Fitting a nanobody to a fungal stress-response A/B barrel protein

The surface this nanobody covers is made of a helical stretch and a neighbouring strand on a stress-response A/B barrel domain-containing protein from Dikarya. All structures and binding outcomes here come from computation, and none has been measured.

Target sequence: MTVVHTVLLRFKEDAGADQVKMAIADLLDLKVKCVRADTKQPYMQVTSGGKDNSVEGLRVQQGFQYAFVMEFESTADRDYYAKSDPAHQAYVKTYMPIFEKVIVFDYSKMEF

Starting nanobody: QVQLQESGGGSVQPGGSLTLSCAASGYTSGAGPSGWFRQAPGKENEGVAAISGDGSGTTYADSVKGRFTISRDNAKDTVYLRMNSLKPEDTAIYYCASLLQPRGTNEWTLYWGQGTQVTVSS

Predicted structure:
């Protein structure tokens, strides 16, 4: 069952532009760094993302700037990414200090 | 309201040990990744250690590997940092951060503690 893992991200106001650029690039690079422990094969896709350009104004007032969309073939792979994957945890350790807010929203495609 | 409270900071001599605690309150859903971060005078904030929500995965900064251990007790909503073999360069304000779901929400939100001072000097 495919799981879609959506992340909305707001960086701290005083975060340096170069730090933000690196944080985005390294987040996207997790598609190659995140591997299953037993097979050492990539298991996560980054299928979409970008900077907010919405016009309704409903989300801009909360200050979230970027969305990232990842896909997993199973809930087990999503759980490993979220809970155990050492590359993901190293990313969090490195970049969490420049984050202001993060929203994580997971769903199965077309399940309402 | 979700709150994180650090405790356990203080002054020690080089080679000493401290254990920091970070207690969370005000959330009703699963805990996500948590970490310890530090800011020394004149330096940027640095990630020290991180732990997954269920406690099964950990990672450390190279400068603290083998000396520091992060752990958690989810029954007590608390994350710990045991610091052994402390060095003067470990002197910093230590902050905890956790990704948590507040009561009444399905969103994971990042929360920070207010910090606790660790001083290592002879």
């Amino acid at each position: 069952m495919t799981v879609v893992h959506t992340v909305l991200l707001r960086f701290k106001e005083d975060a340096g532009a170069d730090q933000v650029k690196m944080a985005i690039a390294d987040l996207l690079d997790l598609k190659v760094k995140c591997v299953r422990a037993d097979t050492k094969q990539p298991y996560m896709q980054v299928t979409s993302g970008g900077k907010d350009n919405s016009v309704e104004g409903l989300r801009v007032q909360q200050g979230f700037q970027y969305a990232f969309v990842m896909e997993f073939e199973s809930t087990a792979d999503r759980d490993y990414y979220a809970k155990s994957d050492p590359a993901h945890q190293a990313y969090v350790k490195t970049y969490m200090p420049i984050f202001e807010k993060v929203i994580v929203f997971d769903y199965s495609k077309m399940e309402f | 309201q979700v709150q994180l409270q650090e405790s356990g900071g203080g002054s020690v001599q080089p080679g000493g040990s401290l254990t920091l605690s970070c207690a969370a309150s005000g959330y009703t859903s699963g805990a996500g990744p948590s970490g310890w971060f530090r800011q020394a005078p004149g330096k940027e904030n640095e990630g020290v250690a991180a732990i997954s929500g269920d406690g099964s995965g950990t990672t450390y900064a190279d400068s603290v590997k083998g000396r520091f251990t992060i752990s958690r007790d989810n029954a007590k909503d608390t994350v710990y940092l045991r610091m052994n073999s402390l060095k003067p360069e470990d002197t910093a304000i230590y902050y905890c951060a956790s990704l948590l779901q507040p009561r009444g929400t399905n969103e994971w939100t990042l929360y920070w503690g207010q910090g606790t001072q660790v001083t290592v000097s002879s």

Residues are numbered sequentially along each chain, not by an antibody scheme. Every substitution is made in the binder, on the best design so far, called the template.

Should we worry that S52N might wreck binding? This CDR2 serine hydrogen-bonds to the backbone of target K83 and rests against Q89.

Yes, binding is predicted to worsen. The variant has no reliable pose, so contacts cannot explain why, and the starting design remains the template.

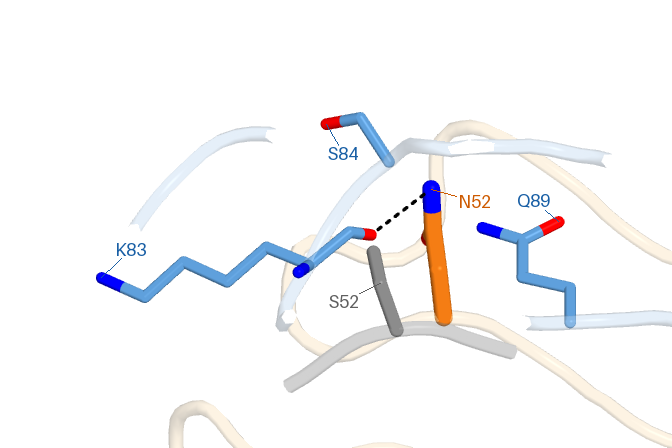
S52N near target K83, S84 and Q89, with the old side chain gray, the new one orange and target residues blue. The close-ups each come from a single predicted structure, whose polar contacts are dashed; only those that persist from model to model count as bonds in the text.

Is the interaction likely to be reinforced by P33I, which replaces a CDR1 proline that only grazes target A82?

No, it is predicted to be undermined, and proline stays. No dependable pose emerges, though a side chain that branches close to the backbone may fit poorly here.

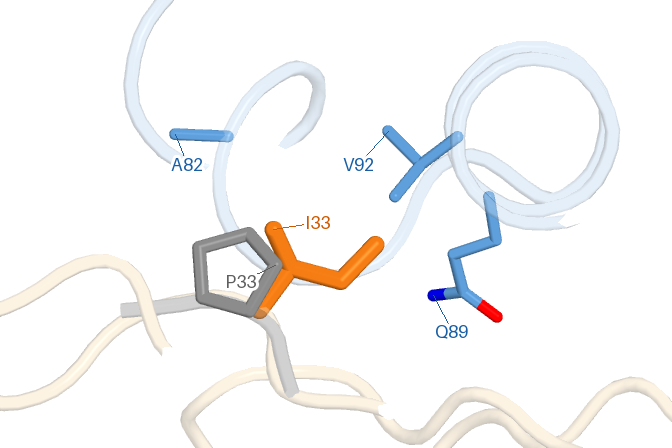
P33I beside target A82, Q89 and V92.

Is a variant with G30S, P33Y and T58A worse at binding than the template? P33 grazes target A82, while G30 in CDR1 and T58 in CDR2 make no lasting contact.

No, it is predicted to be better, and it becomes the template. Y33 hydrogen-bonds to the backbone of target A82 and lies against H88, Q89 and V92. Binder A58 brushes target Q89, and binder S30 remains unengaged. The pose shifts: binder D54 and E107 form salt bridges with target K83 and K101 respectively, binder L99 meets target M96, and some framework contacts disappear. Tyrosine, with a ring to cover the helical surface and a hydroxyl to anchor it, is the likeliest contributor, but its effect is not isolated.

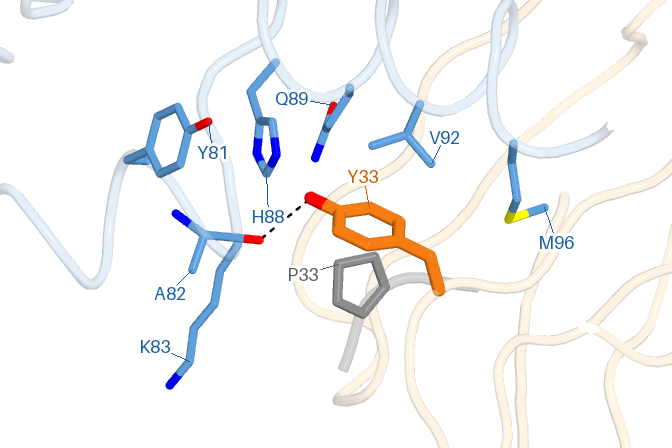
P33Y among target A82, H88, Q89 and V92.

How would you characterise the outcome of Y33F, S52D and T59R? Y33 bonds to target A82, S52 now leans on target K83, and T59 in CDR2 touches target Q89 and K93.

Predicted binding is severely impaired, so the template stands. There is no trustworthy pose, but phenylalanine lacks the anchoring hydroxyl, arginine may repel target K93, and aspartate may be costly to bury.

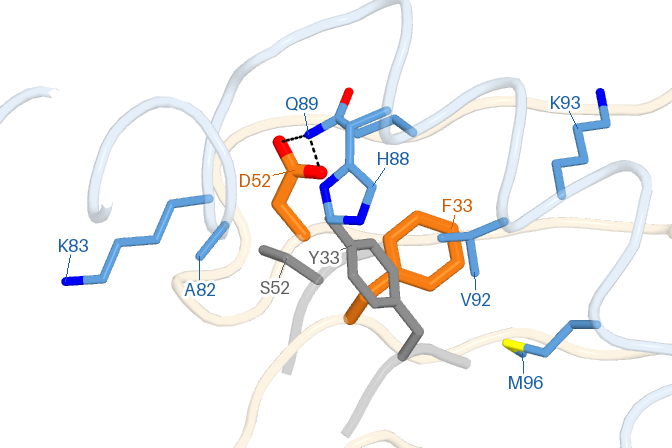
Y33F and S52D near target A82, K83, H88 and Q89.

Is S52N alone a neutral change on this template, where the serine rests against target K83?

No, it is predicted to be highly detrimental and is discarded. The variant cannot be placed reliably on the target, leaving the cause open.

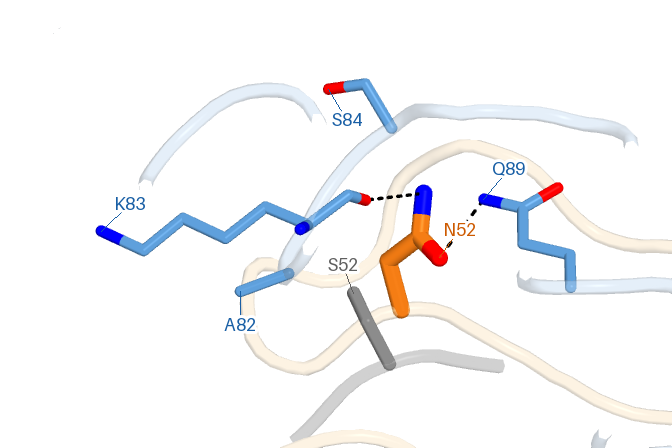
S52N beside target A82, K83, S84 and Q89.

Are A50S, E107S and L110W together an upgrade? A50 in CDR2 touches target K93. In CDR3, E107 pairs with target K101 and touches I103, while L110 nestles against target M96, P97 and F99 and shares a backbone hydrogen bond with E100.

No, they are a steep predicted downgrade, with no credible pose. Serine cannot keep the salt bridge, and tryptophan may overfill the leucine's site, though any of the three could be responsible.

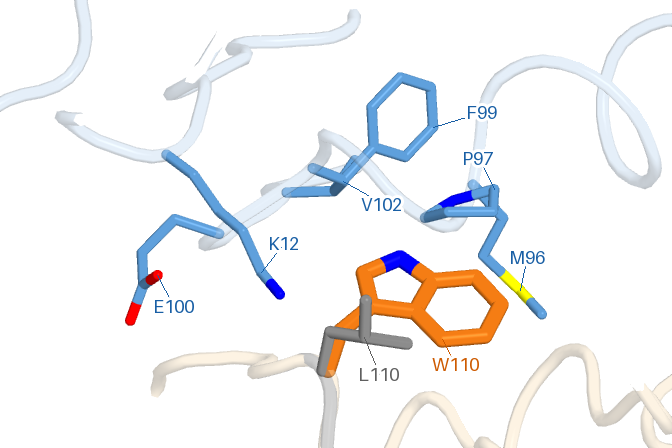
L110W overlaid on the template's pose, near target M96, P97, F99 and E100.

Is there reason to fear W108Y? This CDR3 tryptophan lies against target V102, and their backbones share a hydrogen bond.

No, it is predicted to enhance binding and is carried forward. Y108 keeps the backbone bond but loses the packing, so the contacts do not explain the gain. Perhaps a smaller, more polar ring sits more easily beside the strand.

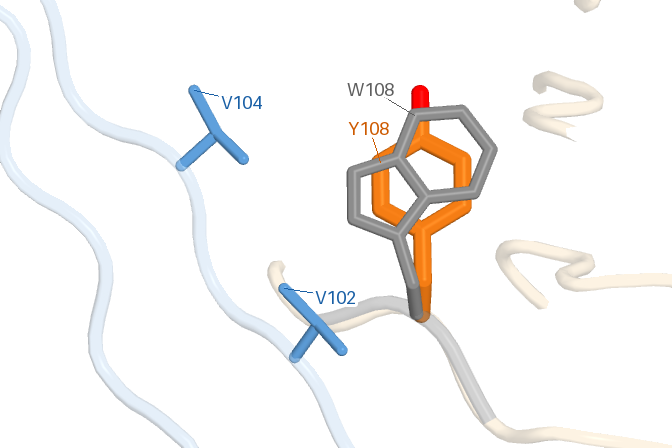
W108Y beside target V102 and V104.

Are Y33N, G57R and L110M likely to reinforce the interaction? Y33 covers target H88, Q89 and V92, G57 in CDR2 skims target K83 and Q89, and L110 sits against target M96, P97 and F99.

No, they are predicted to undermine it badly, and no reliable pose results. Plausibly, asparagine cannot replace the ring, arginine is unwelcome near target K83, or flexible methionine fits less snugly than leucine.

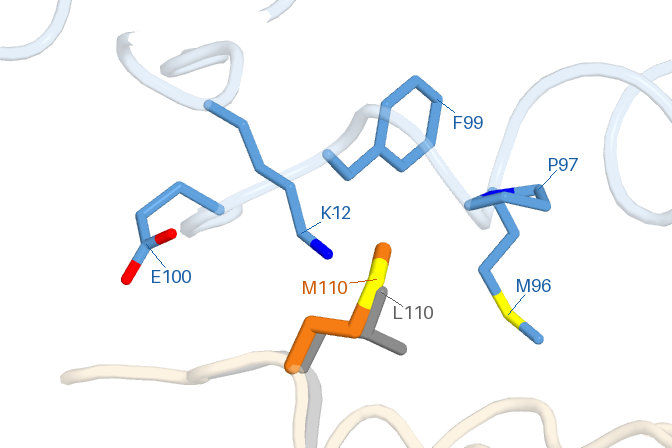
L110M overlaid on the template's pose, near target K12, M96, P97 and F99.

Does a variant with Y33Q, G35W and A50Q bind worse than the template? Y33 bonds to target A82, G35 in CDR1 just reaches target M96, and A50 touches target K93.

Yes, it is predicted to be far worse. Without a dependable pose, one can only infer that losing the ring, or enlarging two small residues that face the helix, spoils the fit.

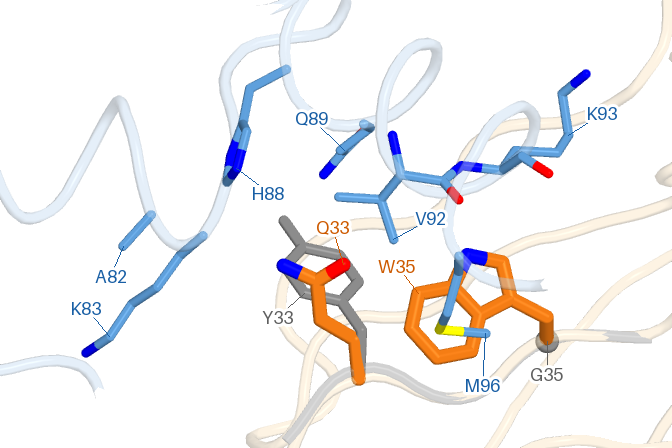
Y33Q and G35W overlaid on the template's pose, near target A82, Q89, K93 and M96.

What is the binding outcome of A50D, D54Y and A58N? Within CDR2, A50 contacts target K93, D54 forms a salt bridge with target K83, and A58 brushes target Q89.

Computed binding is greatly impaired, and the pose is unresolved. Aspartate near target K93 might look attractive, but a charge may be hard to accommodate in an alanine's space. Tyrosine also gives up the charge that paired with target K83.

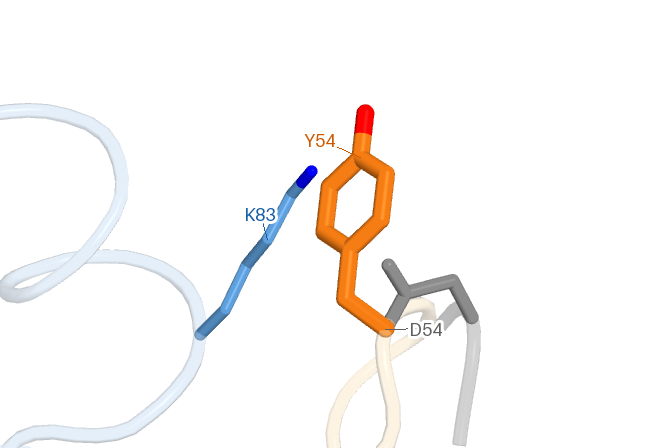
D54Y overlaid on the template's pose, beside target K83.

Is the combination of D54E, A58N and E107K neutral? D54 and E107 pair with target K83 and K101 respectively, and A58 lightly touches target Q89.

No, it is predicted to be strongly detrimental. E54 still touches target K83, the backbone of N58 bonds to target Q89, and K107 lies on target I103 and F105. Both salt bridges vanish, however, as do the backbone bonds from binder Y108 and L110 to target V102 and E100. The charge reversal probably pushes CDR3 off the strand, outweighing the contacts gained elsewhere.

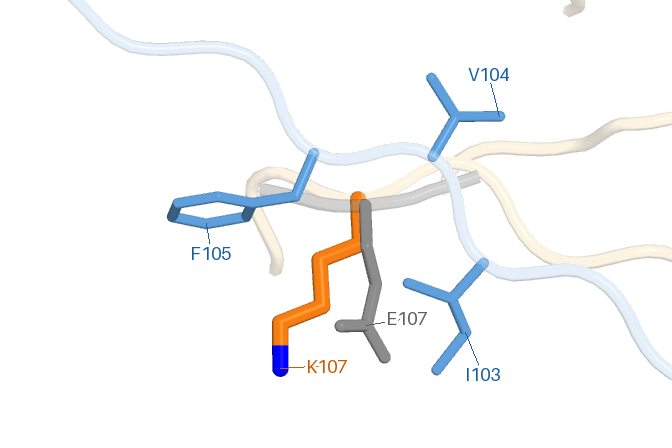
E107K near target I103, V104 and F105, with the template overlaid on the variant's pose.

Do Y33N, S34R and D54G improve on the template? Y33 bonds to target A82 and covers the adjacent helix, S34 in CDR1 grazes target M96, and D54 pairs with target K83.

No, they are a large predicted downgrade, without a credible pose. Loss of the tyrosine is again a suspect, alongside a bulky charge near hydrophobic target M96.

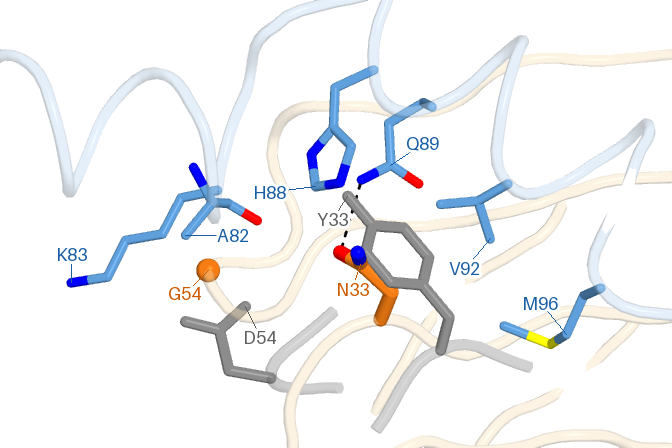
Y33N and D54G near target A82, K83, Q89 and V92.

Should S52N worry us on the template that carries Y108? The serine still rests against target K83.

Yes, binding is predicted to worsen sharply, and the template is retained. N52 hydrogen-bonds to the backbone of target K83, while binder D54 stops packing against that lysine. So modest an exchange does not explain so large a drop.

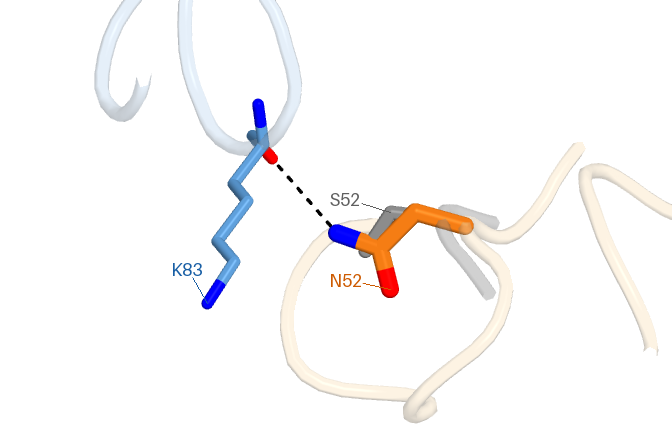
S52N beside target K83.

Is the interaction likely to be strengthened by S52N, G57S and Q101R? S52 leans on target K83, G57 skims target K83 and Q89, and binder Q101 in CDR3 has no lasting contact.

Yes, it is predicted to be reinforced, and all three enter the template. N52 bonds to the backbone of target K83, and both S57 and Y33 hydrogen-bond to target Q89. Binder T109 gains a hydrogen bond to target K101, and binder E107 reaches target F64. Binder D54 loses its salt bridge and packing with target K83, while binder R101 makes no steady contact.

Since S52N alone fares badly on the same template, the gain requires at least one of its companions. The new bonds around target Q89 point to S57, though an indirect effect of R101 is possible.

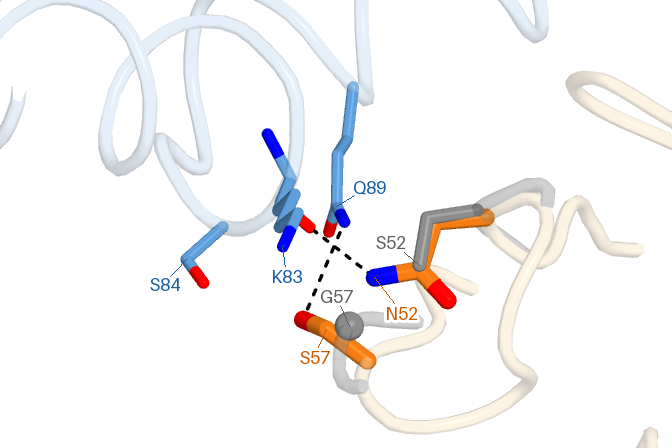
G57S and S52N near target K83, S84 and Q89.

Is a variant with N52S, S57G and A58T a poorer binder than the template? N52 bonds to target K83, S57 bonds to target Q89, and A58 brushes that same glutamine.

Yes, it is predicted to be worse and is set aside. The restored residues make only glancing contact, and binder Y33 loses its bond to target Q89. Binder D54 regains its salt bridge with target K83, apparently too little to replace the hydrogen bonds.

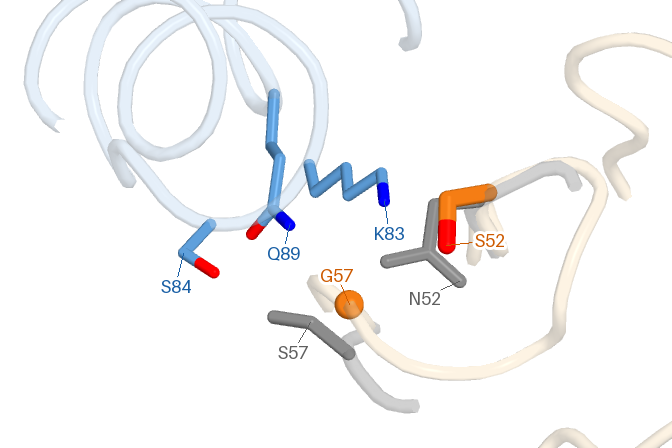
S57G and N52S near target K83, S84 and Q89.

How should the outcome of G35M, A58S and E107W be described? G35 and A58 graze target M96 and Q89 respectively, while E107 pairs with target K101 and touches F64 and I103.

Modelled binding is heavily impaired. M35 meets target K93 and M96, W107 lies against target Q62, F64 and K101, and S58 has no lasting contact. The salt bridge and binder T109's bond to target K101 are gone, and binder A50 and T59 lose target K93. The added bulk seems to displace more useful contacts than it supplies.

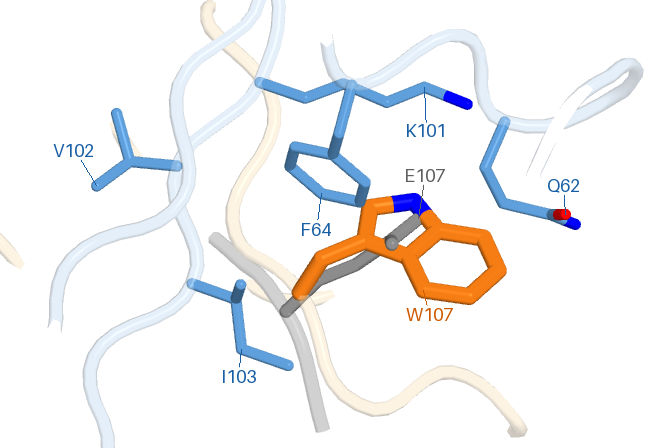
E107W among target Q62, F64, K101 and I103.

Are Y33S, S57D and A58L neutral for binding? Y33 bonds to target A82 and Q89 and covers V92, S57 bonds to target Q89, and A58 just reaches it.

No, they are predicted to be very detrimental, and the template stands. No reliable pose is available, but removing the ring and altering the other partners of target Q89 probably dismantles that network.

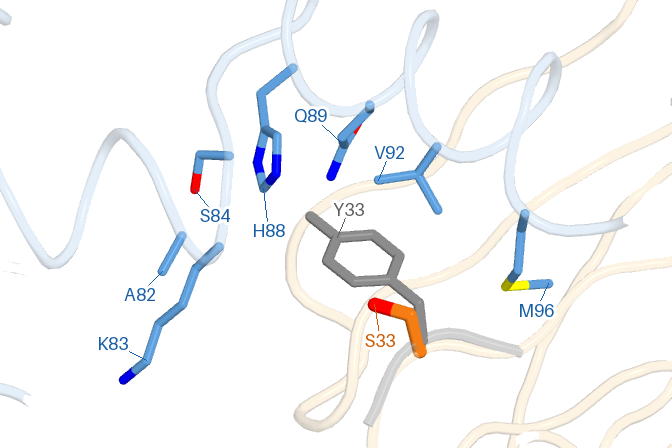
Y33S overlaid on the template's pose, near target A82, H88, Q89 and V92.

The best design overall carries G30S, P33Y, S52N, G57S, T58A, Q101R and W108Y. It is predicted to bind far better than the start, with moderate confidence in its modelled interface.

Final sequence: QVQLQESGGGSVQPGGSLTLSCAASGYTSSAGYSGWFRQAPGKENEGVAAINGDGSSATYADSVKGRFTISRDNAKDTVYLRMNSLKPEDTAIYYCASLLRPRGTNEYTLYWGQGTQVTVSS

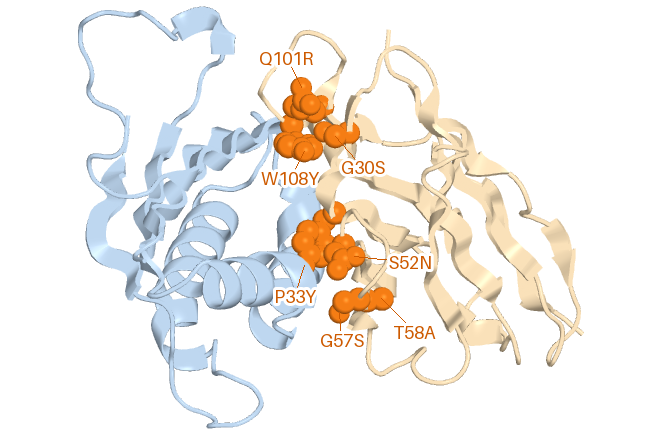
The whole final complex, with the target pale blue, the binder pale orange and side chains that differ from the start as orange spheres.

On the target's helical surface, the predictions favor tyrosine at binder position 33, covering target Q89 and V92 and bonding to A82 and Q89. They favor N52 only in the company of S57 and R101, with the small polar S57 bonding to target Q89. Compact binder residues G35, A50 and T59 appear to suit the region around target K93 and M96.

Along the strand, the predictions favor an acidic residue at binder position 107 and a hydroxyl at 109, both facing target K101, and tyrosine over tryptophan at 108. The backbones of binder Y108 and L110 pair with target V102 and E100, while hydrophobic binder residues F37, L99, L110 and W112 cover the patch around target M96 and P97.

The changes to avoid, judging mostly from combined substitutions, are replacing Y33, enlarging G35, A50 or L110, removing the negative charge at 107, and introducing N52 on its own.